# Mutations in a minibinder against pantothenate synthetase

Pantothenate synthetase joins pantoate and β-alanine to make vitamin B5. The site examined spanned helices, strands and loops, mixing nonpolar and charged side chains.

Target sequence: MPPVLRTVAELRARVSDWKAAGETVGVVPTMGALHEGHLSLARRARAACDRVIVTIFVNPRQFNNPADLEKYPRTEAQDAALLASVGVDAVFAPGPEEVYPRGFATNVSVSGVSEPLEGAHRPGHFDGVATVVAKLFGMTRADRAFFGEKDWQQLMVVQRLVADLNIPVTIEGCATVREADGLALSSRNRRLSVEGRARAPALVRAMQAAAEAMRGGRAIPEALAEARAAVLAAGFETVDYLELRTADLLLPMERLQGEGRLLAAATLDGVRLIDNIPV

Starting binder, 67 residues: MIFDTDDDNFELFLAFFRWIQDTVRDGTYDPDPSAPGDPSSTRAMYARFFAWLRRKRAAGEIDIEPF

Predicted complex (target, then binder):
């Protein structure tokens, strides 16, 4: 069973010992209640690093409802047992007052890459992400950090943060886990109706068709318009965006030059689904 | 997956960050000093957050479900 550490001081004492021994440290950030997607990232970290930390930040929802609060110690024990099976070296599970102590006054903002797509639809979202991730790197002193590619914009925001602030951590993007029909794995997928779940893969299929068309020389605006129409025809209620952008900085891409990323957000059965693929 | 932006719980955690920033700006951020990491201290802090969130939702300023 990996030790469960509660304070930055405890965590840093362990990390200092590992680094003094010349060992590399990988981190996998989570919000607990682990499933195979989280374990997949932990296995990637296990394979790439000498030591693996999984962080479990306490979920506020668990403390809104007394019944959920009573379950919290058992959920944490279950998460720790799953992580023991991967060979994780430590779990860092601080309370919110350890993460945001008295006198906390810092906001981290990443310009440019954060502004389109999800950033345009979710104001303030990426400041929260950048701030907590910057704190995570300061707390863990990790050499490598592992994030899923399903949230590509978040991955690029985190990469920009690290590059711009000279944080000595390597950000590893991990391929999106998909269901057998191609639908990107998400906790929200179970909220889809039977009919909606059958239609949901149309999002990634439309995106794949657009990518193939653009690689084959189809004009970008035409390919994107056809993809948007296909998504709506499959029964999606709305398409917030379906856009081709440069992979790293997420700038508008007028021609296929260098690495591109096709990104979409669309709503089906009241469930907002996101996805992205390389072009 | 990790920091999944479709995760309502992650959205709620980020709203908690906004609450901290608002209360820092108005000088009222005062986490319970009694026992860092103690579940009752965490409960008290989140209780204050959820009270703020309910007021913001009632005022139409935030559209996040607390449950």
């Amino acid at each position: 069973m990996p030790p469960v550490l509660r304070t930055v001081a405890e965590l840093r004492a362990r990390v200092s010992d590992w680094k003094a021994a010349g060992e590399t440290v990988g981190v996998v950030p989570t919000m607990g209640a682990l499933h195979e997607g989280h374990l997949s990232l932990a296995r990637r970290a296990r394979a790439a690093c000498d030591r693996v930390i999984v962080t479990i930040f306490v979920n506020p929802r668990q403390f809104n409802n007394p019944a959920d609060l009573e379950k919290y110690p058992r959920t944490e024990a279950q998460d720790a047992a799953l992580l023991a099976s991967v060979g994780v070296d430590a779990v860092f599970a601080p309370g919110p007052e350890e993460v945001y102590p008295r006198g906390f006054a810092t906001n981290v903002s990443v310009s440019g890459v954060s502004e389109p797509l999800e950033g345009a639809h979710r104001p303030g979202h990426f400041d929260g992400v950048a701030t907590v991730v910057a704190k995570l790197f300061g707390m863990t002193r990790a050499d490598r950090a592992f994030f899923g590619e399903k949230d590509w914009q978040q991955l690029m925001v985190v990469q920009r943060l690290v590059a711009d602030l000279n944080i000595p951590v390597t950000i590893e993007g991990c391929a999106t886990v998909r269901e057998a029909d191609g639908l990107a794995l998400s906790s929200r997928n179970r909220r889809l109706s039977v009919e909606g779940r059958a239609r949901a893969p149309a999002l990634v299929r439309a995106m794949q068709a657009a990518a193939e068309a653009m690689r084959g020389g189809r004009a970008i605006p035409e390919a994107l318009a056809e993809a948007r129409a296909a998504v709506l025809a499959a029964g999606f209620e709305t398409v917030d965006y379906l856009e081709l952008r440069t992979a790293d900085l997420l700038l508008p891409m007028e021609r296929l030059q260098g690495e591109g990323r096709l990104l979409a957000a669309a709503t089906l059965d009241g469930v907002r689904l996101i996805d992205n693929i390389p072009v | 997956m990790i920091f999944d932006t479709d995760d309502d719980n992650f959205e709620l955690f980020l709203a908690f960050f906004r609450w901290i920033q608002d209360t820092v700006r108005d000088g009222t951020y005062d986490p319970d000093p009694s026992a860092p990491g103690d579940p009752s201290s965490t409960r008290a802090m989140y209780a204050r957050f959820f009270a703020w969130l309910r007021r913001k939702r009632a005022a139409g300023e935030i559209d996040i479900e607390p449950f």

All structures and outcomes were computed, and none was confirmed experimentally. Each trial mutated the best design so far and was compared with it. Mutated residues are the binder's; their contact partners are the target's.

## Ser40→Thr

Ser40, in the binder's second helix, had no steady target contact. Under Ser40→Thr, predicted binding was essentially unaffected. Threonine likewise found no partner, and serine was kept.

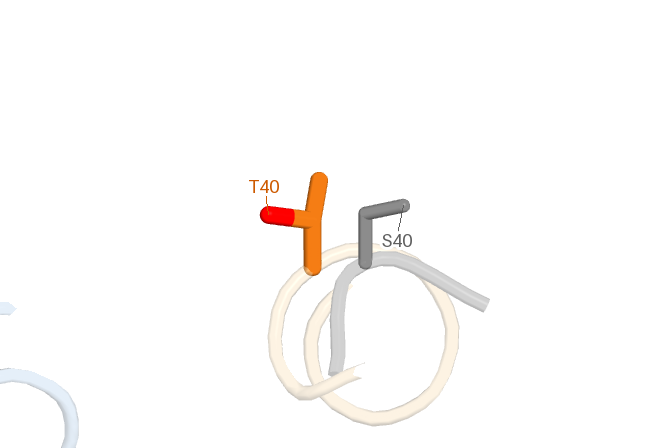
Ser40→Thr, with the old side chain gray and the new orange; target residues, blue in other close-ups, are too distant to appear. Only one of the repeated predictions is pictured each time, with dashes for its possible hydrogen bonds; the text counts only contacts that most of the models share.

## Phe17→His

Phe17, in the first helix, packed on target Tyr100, Gly128 and Thr131. Prediction placed Phe17→His above the best design so far, and it was carried forward. Histidine lay against Asp127, Gly128 and Thr131 and hydrogen-bonded to Asn107, suggesting that a polar ring suited this partly polar patch.

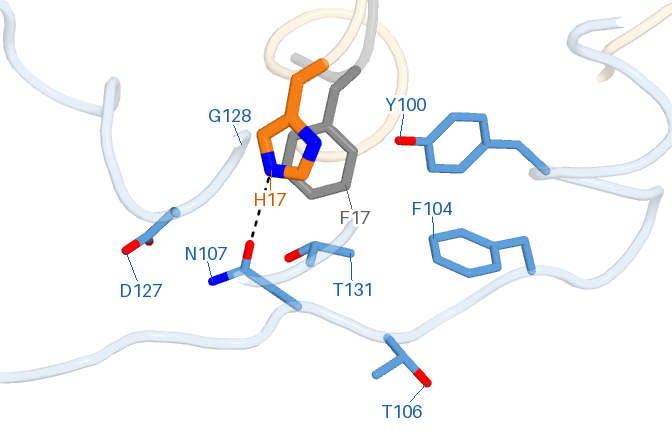
Phe17→His beside target Tyr100, Asn107, Gly128 and Thr131.

## Leu12→Ala + Phe16→Tyr + Tyr46→Arg + Phe50→Trp

Leu12, Tyr46 and Phe50 all touched target Pro60, with Tyr46 also covering Val58, Phe63 and Pro96; Phe16 met Phe57, Pro96 and Tyr100. The variant was a far weaker predicted binder. Positions 12, 46 and 50 all lost Pro60, and Arg46 retained only Phe63, so poorer nonpolar packing was a likely cause.

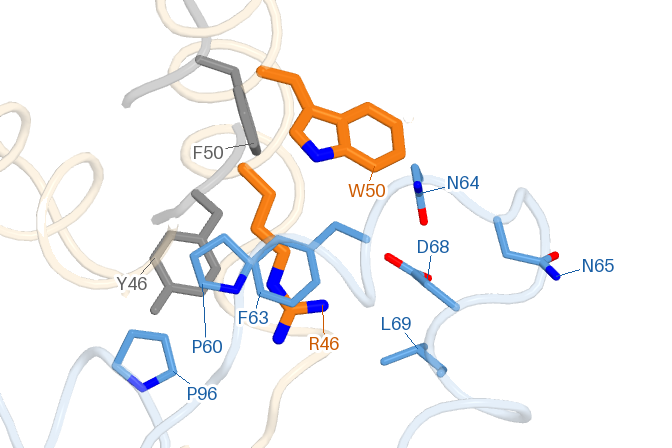
Tyr46→Arg and Phe50→Trp near target Pro60, Phe63 and Asn64.

## Asp6→Glu + Asp30→Ala + Phe50→Tyr + Pro66→Ile

Loop residues Asp6 and Asp30 formed salt bridges with target Lys150 and Arg102, respectively. Phe50 contacted Pro60 and Asn64, which Pro66 grazed. These mutations produced weaker modelled binding. Glu6 and Tyr50 added hydrogen bonds, but Ala30 lost its salt bridge, which may have outweighed them.

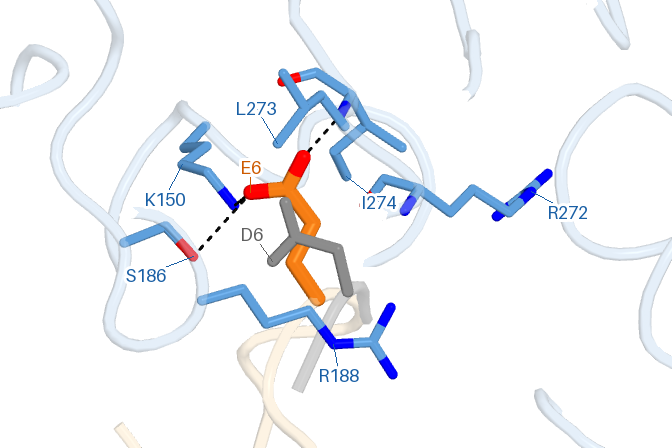
Asp6→Glu near target Lys150, Arg188 and Ile274.

## Glu11→Asp + Leu12→Gln + Pro31→Glu + Arg43→Phe

Glu11 paired with target Arg122, while Leu12 rested on Pro60 and Arg61, Pro31 on Arg102, and Arg43 on Phe63 and Leu69. The set was a large predicted loss for binding. The variant could not be placed reliably on the target, leaving the cause unresolved.

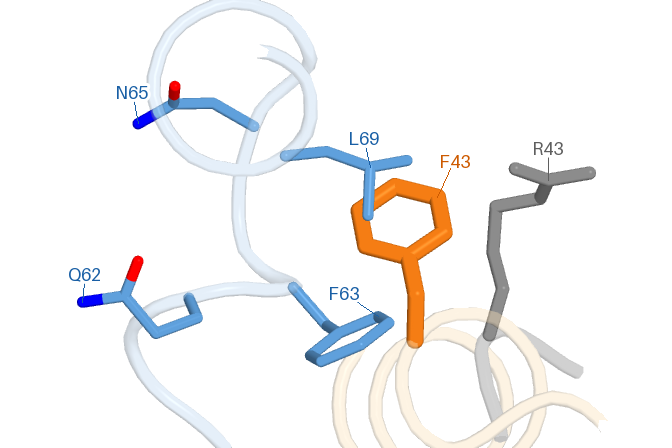
Arg43→Phe, laid onto the earlier design's pose, near target Phe63 and Leu69.

## Phe13→Tyr + Val24→Leu + Ser41→Asp + Phe50→Trp

Phe13 sat among target Met31, Phe57 and Val132. Val24 touched Ala105, Ser41 hydrogen-bonded to Glu97, and Phe50 met Pro60 and Asn64. The combination was computed to be strongly unfavorable. Asp41 put a negative charge beside Glu97, and Tyr13 brought a hydroxyl into largely nonpolar surroundings, although it bonded to Tyr100. Either could have contributed.

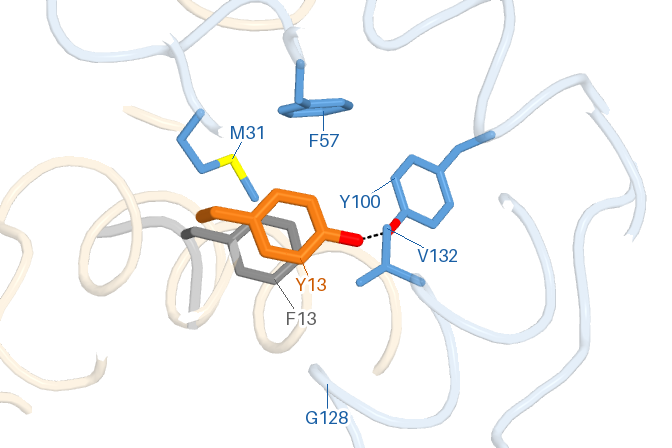
Phe13→Tyr among target Met31, Phe57, Tyr100 and Val132.

## Met1→His

Met1 packed on target His35 and His38, and its backbone bonded to His38. With Met1→His, expected binding was about the same, and methionine stayed. The backbone bond survived while the packing disappeared, implying that this packing mattered little.

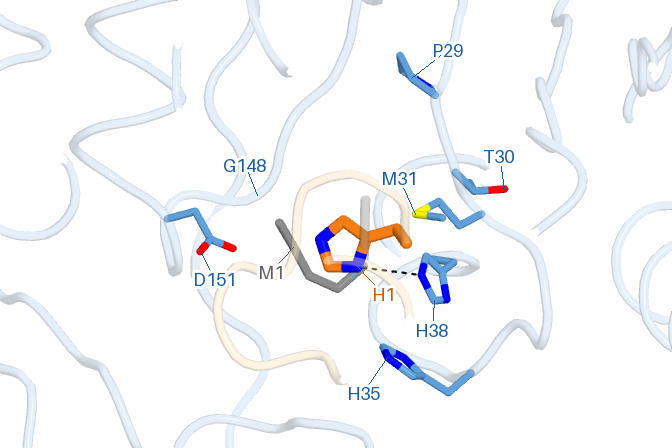
Met1→His near target His35 and His38.

## Leu12→His + His17→Thr + Phe50→Leu + Phe67→Ser

Leu12 and Phe50 shared target Pro60, His17 bonded to Asn107, and the terminal Phe67 contacted Arg61 and Asn64. The prediction put this variant far below the best design so far. His12 and Leu50 lost Pro60, and the small Thr17 and Ser67 scarcely reached the target. The cost was probably spread over several positions.

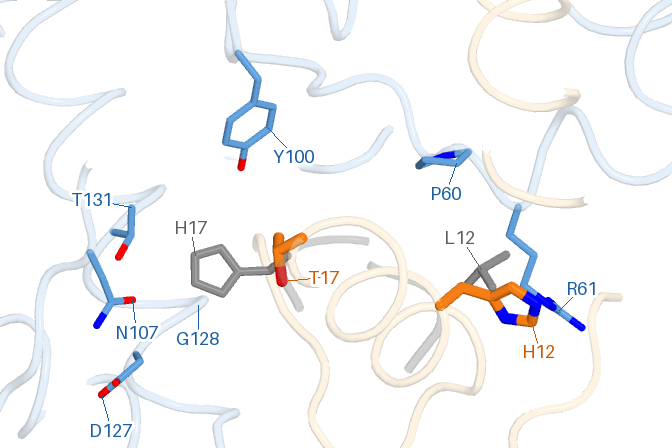
His17→Thr and Leu12→His near target Pro60, Arg61, Tyr100 and Asn107.

## Met1→Phe + His17→Phe + Thr42→Ser + Met45→Phe

Met1 contacted target His35 and His38, and His17 bonded to Asn107. Thr42 and Met45 both met Pro96 and Glu97. This variant was a weaker binder in the model. Position 17 lost its hydrogen bond, consistent with the earlier single mutation, but Ser42 and Phe45 also lost Glu97 and Phe1 made only glancing contact.

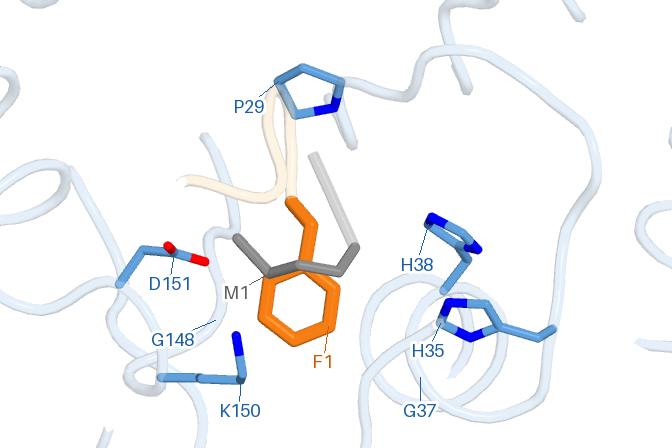
Met1→Phe near target Pro29, His35 and His38.

## Asp6→Thr + Phe13→His + Gln21→Leu + Asp30→Gly

Asp6 and Asp30 paired with target Lys150 and Arg102. Phe13 packed on Met31, Phe57 and Val132, and Gln21 bonded to the Thr106 backbone. The result was weaker predicted binding. Both salt bridges vanished, and His13 made a nonpolar contact more polar; its new hydrogen bonds apparently did not compensate.

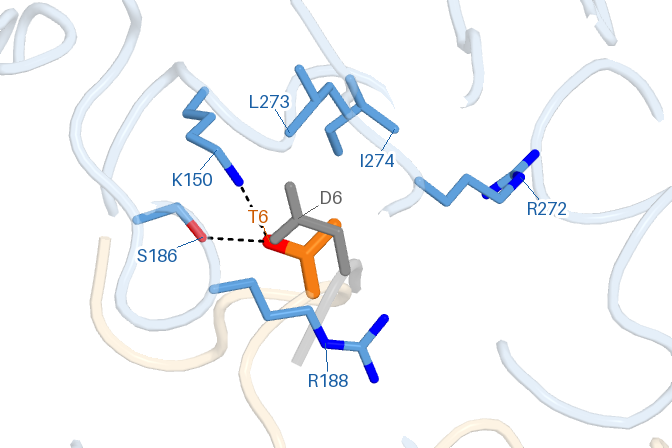
Asp6→Thr near target Lys150, Ser186 and Arg188.

## Asp8→Glu + Ile20→Leu + Met45→Ile + Tyr46→Arg

Asp8 formed salt bridges with target Arg188 and Arg191. Ile20 touched Tyr100 and Phe104, Met45 touched Pro96 and Glu97, and Tyr46 covered Pro60 and Phe63. Together the mutations were a large computed loss. Leu20 and Ile45 kept their partners, so suspicion fell on Glu8, which lost both bridges, and Arg46, which left the nonpolar patch.

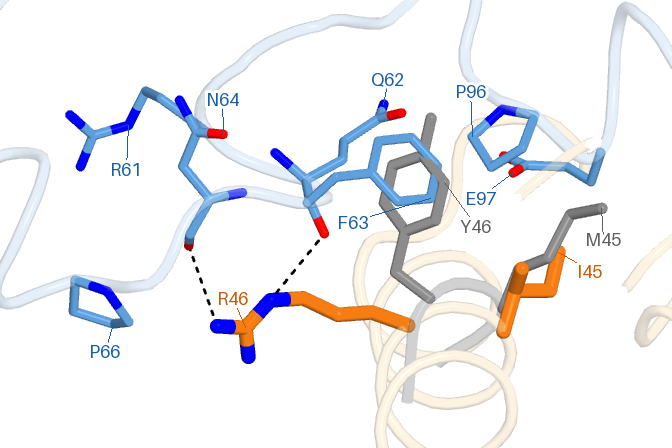
Tyr46→Arg and Met45→Ile near target Phe63, Asn64, Pro96 and Glu97.

## Phe3→Asp + Ile20→Val + Tyr46→Phe + Phe67→Asp

Phe3 packed on target Met31, Val129 and Val132, Ile20 on Tyr100 and Phe104, and Phe67 on Arg61. Tyr46 bonded to the Val58 backbone. The set was favorable for predicted binding, and all four mutations were carried forward.

Asp3 hydrogen-bonded to His38 and the Met31 backbone, and Asp67 to Arg61 and Asn64. Val20 and Phe46 preserved most of the packing, the latter without a hydroxyl. The new polar contacts may have helped, but no mutation was isolated.

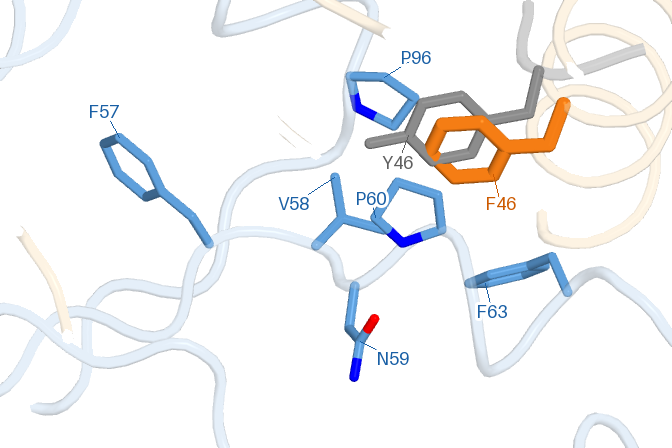
Tyr46→Phe among target Val58, Pro60, Phe63 and Pro96.

## Glu11→Pro + Phe16→Tyr + Pro31→Arg + Asp67→Lys

Glu11 bridged target Arg122 and Arg188. Phe16 lay on Pro96 and Tyr100, Pro31 on Glu97 and Arg102, and Asp67 bonded to Arg61 and Asn64. Under these mutations, modelled binding was far worse. The binder shifted, Pro11 lost both bridges, and Arg31 had no steady partner, despite Lys67 gaining a bridge to Asp68. Proline may also have distorted the first helix.

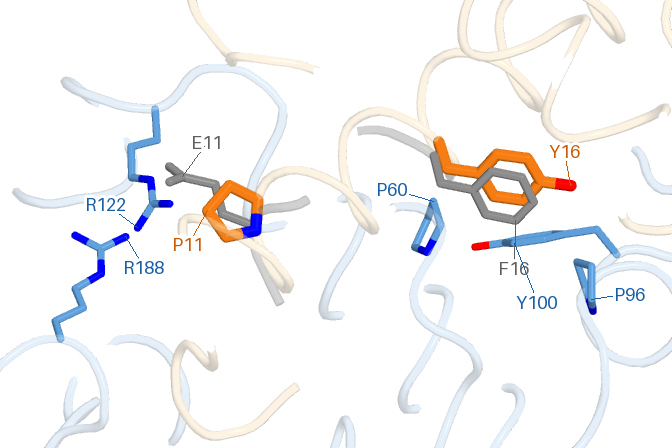
Phe16→Tyr and Glu11→Pro near target Pro96, Tyr100, Arg122 and Arg188.

## Asn9→Asp + Glu11→Asp + Phe46→Val + Glu65→Asp

Asn9 hydrogen-bonded to target Arg61, which Glu65 only brushed. Glu11 paired with Arg122 and Arg188, and Phe46 covered Val58, Pro60, Phe63 and Pro96. Prediction ranked the variant above the best design so far, and it was adopted.

Asp9 formed a salt bridge with Arg61 and bonded to Asn59, a plausible but unisolated source of the gain. Asp11 kept both bridges, Val46 retained Pro60 and Phe63, and Asp65 remained peripheral.

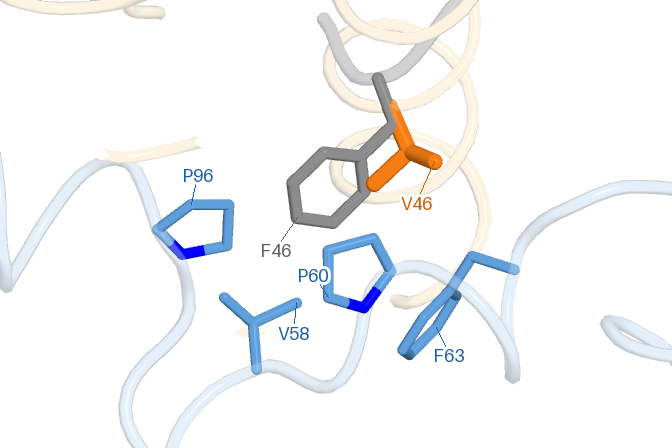
Phe46→Val near target Val58, Pro60, Phe63 and Pro96.

## Asp6→Ala

Asp6 by then hydrogen-bonded to target His35 and His38. The Asp6→Ala variant was a roughly equivalent predicted binder and was not kept. Alanine lost both bonds and merely grazed Ser187; the contacts did not explain why this cost so little.

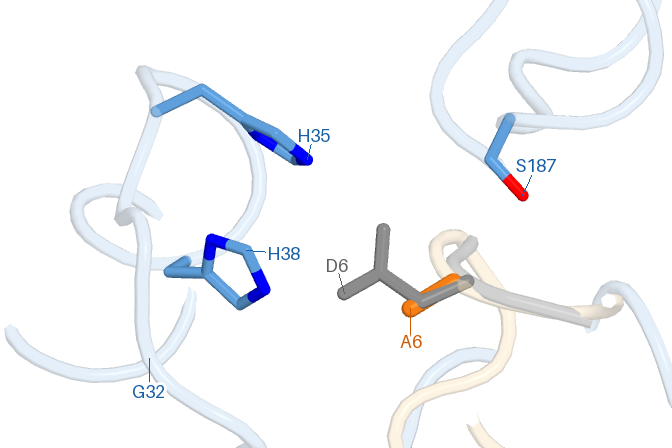
Asp6→Ala near target His35, His38 and Ser187.

## Asp7→Asn + Tyr29→Val + Pro36→Ala + Asp67→Glu

Asp7 formed salt bridges with target Lys150 and Arg188. Tyr29 packed on Tyr100 and bonded to its backbone, Pro36 touched Thr7, and Asp67 bonded to Arg61 through its own backbone. The mutations produced much weaker computed binding. Only Glu67 preserved its interaction, so the neutralized charge and lost loop contacts were likely contributors.

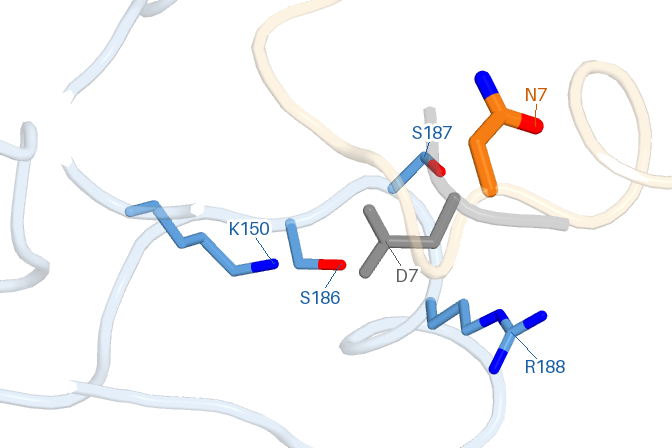
Asp7→Asn near target Lys150, Ser186 and Arg188.

## What the predictions favored

The best design overall came from the fourteenth trial and was predicted, with a confident interface, to bind far better than the start. It carried Phe3→Asp + Asn9→Asp + Glu11→Asp + Phe17→His + Ile20→Val + Tyr46→Val + Glu65→Asp + Phe67→Asp.

Final binder: MIDDTDDDDFDLFLAFHRWVQDTVRDGTYDPDPSAPGDPSSTRAMVARFFAWLRRKRAAGEIDIDPD

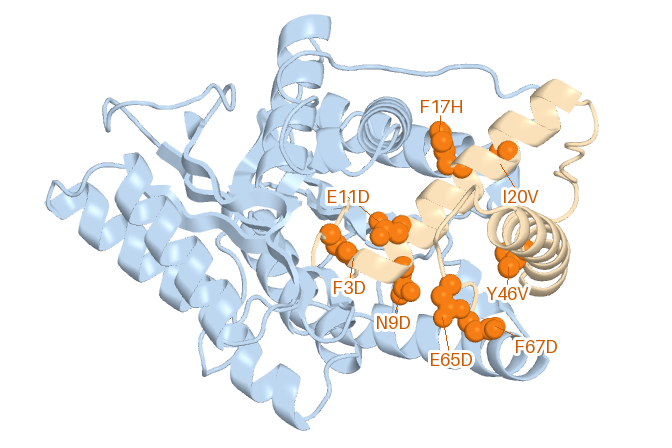
The final complex, with the target pale blue, the binder pale orange and side chains that differ from the start as orange spheres.

The predictions favored acidic binder residues facing the target's basic ones: aspartates at 7, 8, 9 and 11 for Lys150, Arg188, Arg191, Arg61 and Arg122, and at 30 for Arg102. They also favored nonpolar packing, with binder Phe13 on Met31, Phe57 and Val132, and binder Leu12, Phe16, Val46 and Phe50 around Pro60. Binder Val20 and Tyr29 covered Tyr100.

Histidine at binder position 17 was the only gain isolated to one mutation; in the final model its hydrogen bond went to target Tyr100. Positions 1, 6 and 40 tolerated the single mutations tried.

The changes to avoid, all inferred from combined mutations, were removing those salt bridges, placing arginine at 46 or a polar ring at 13, stripping packing from target Pro60, and setting an acid beside target Glu97.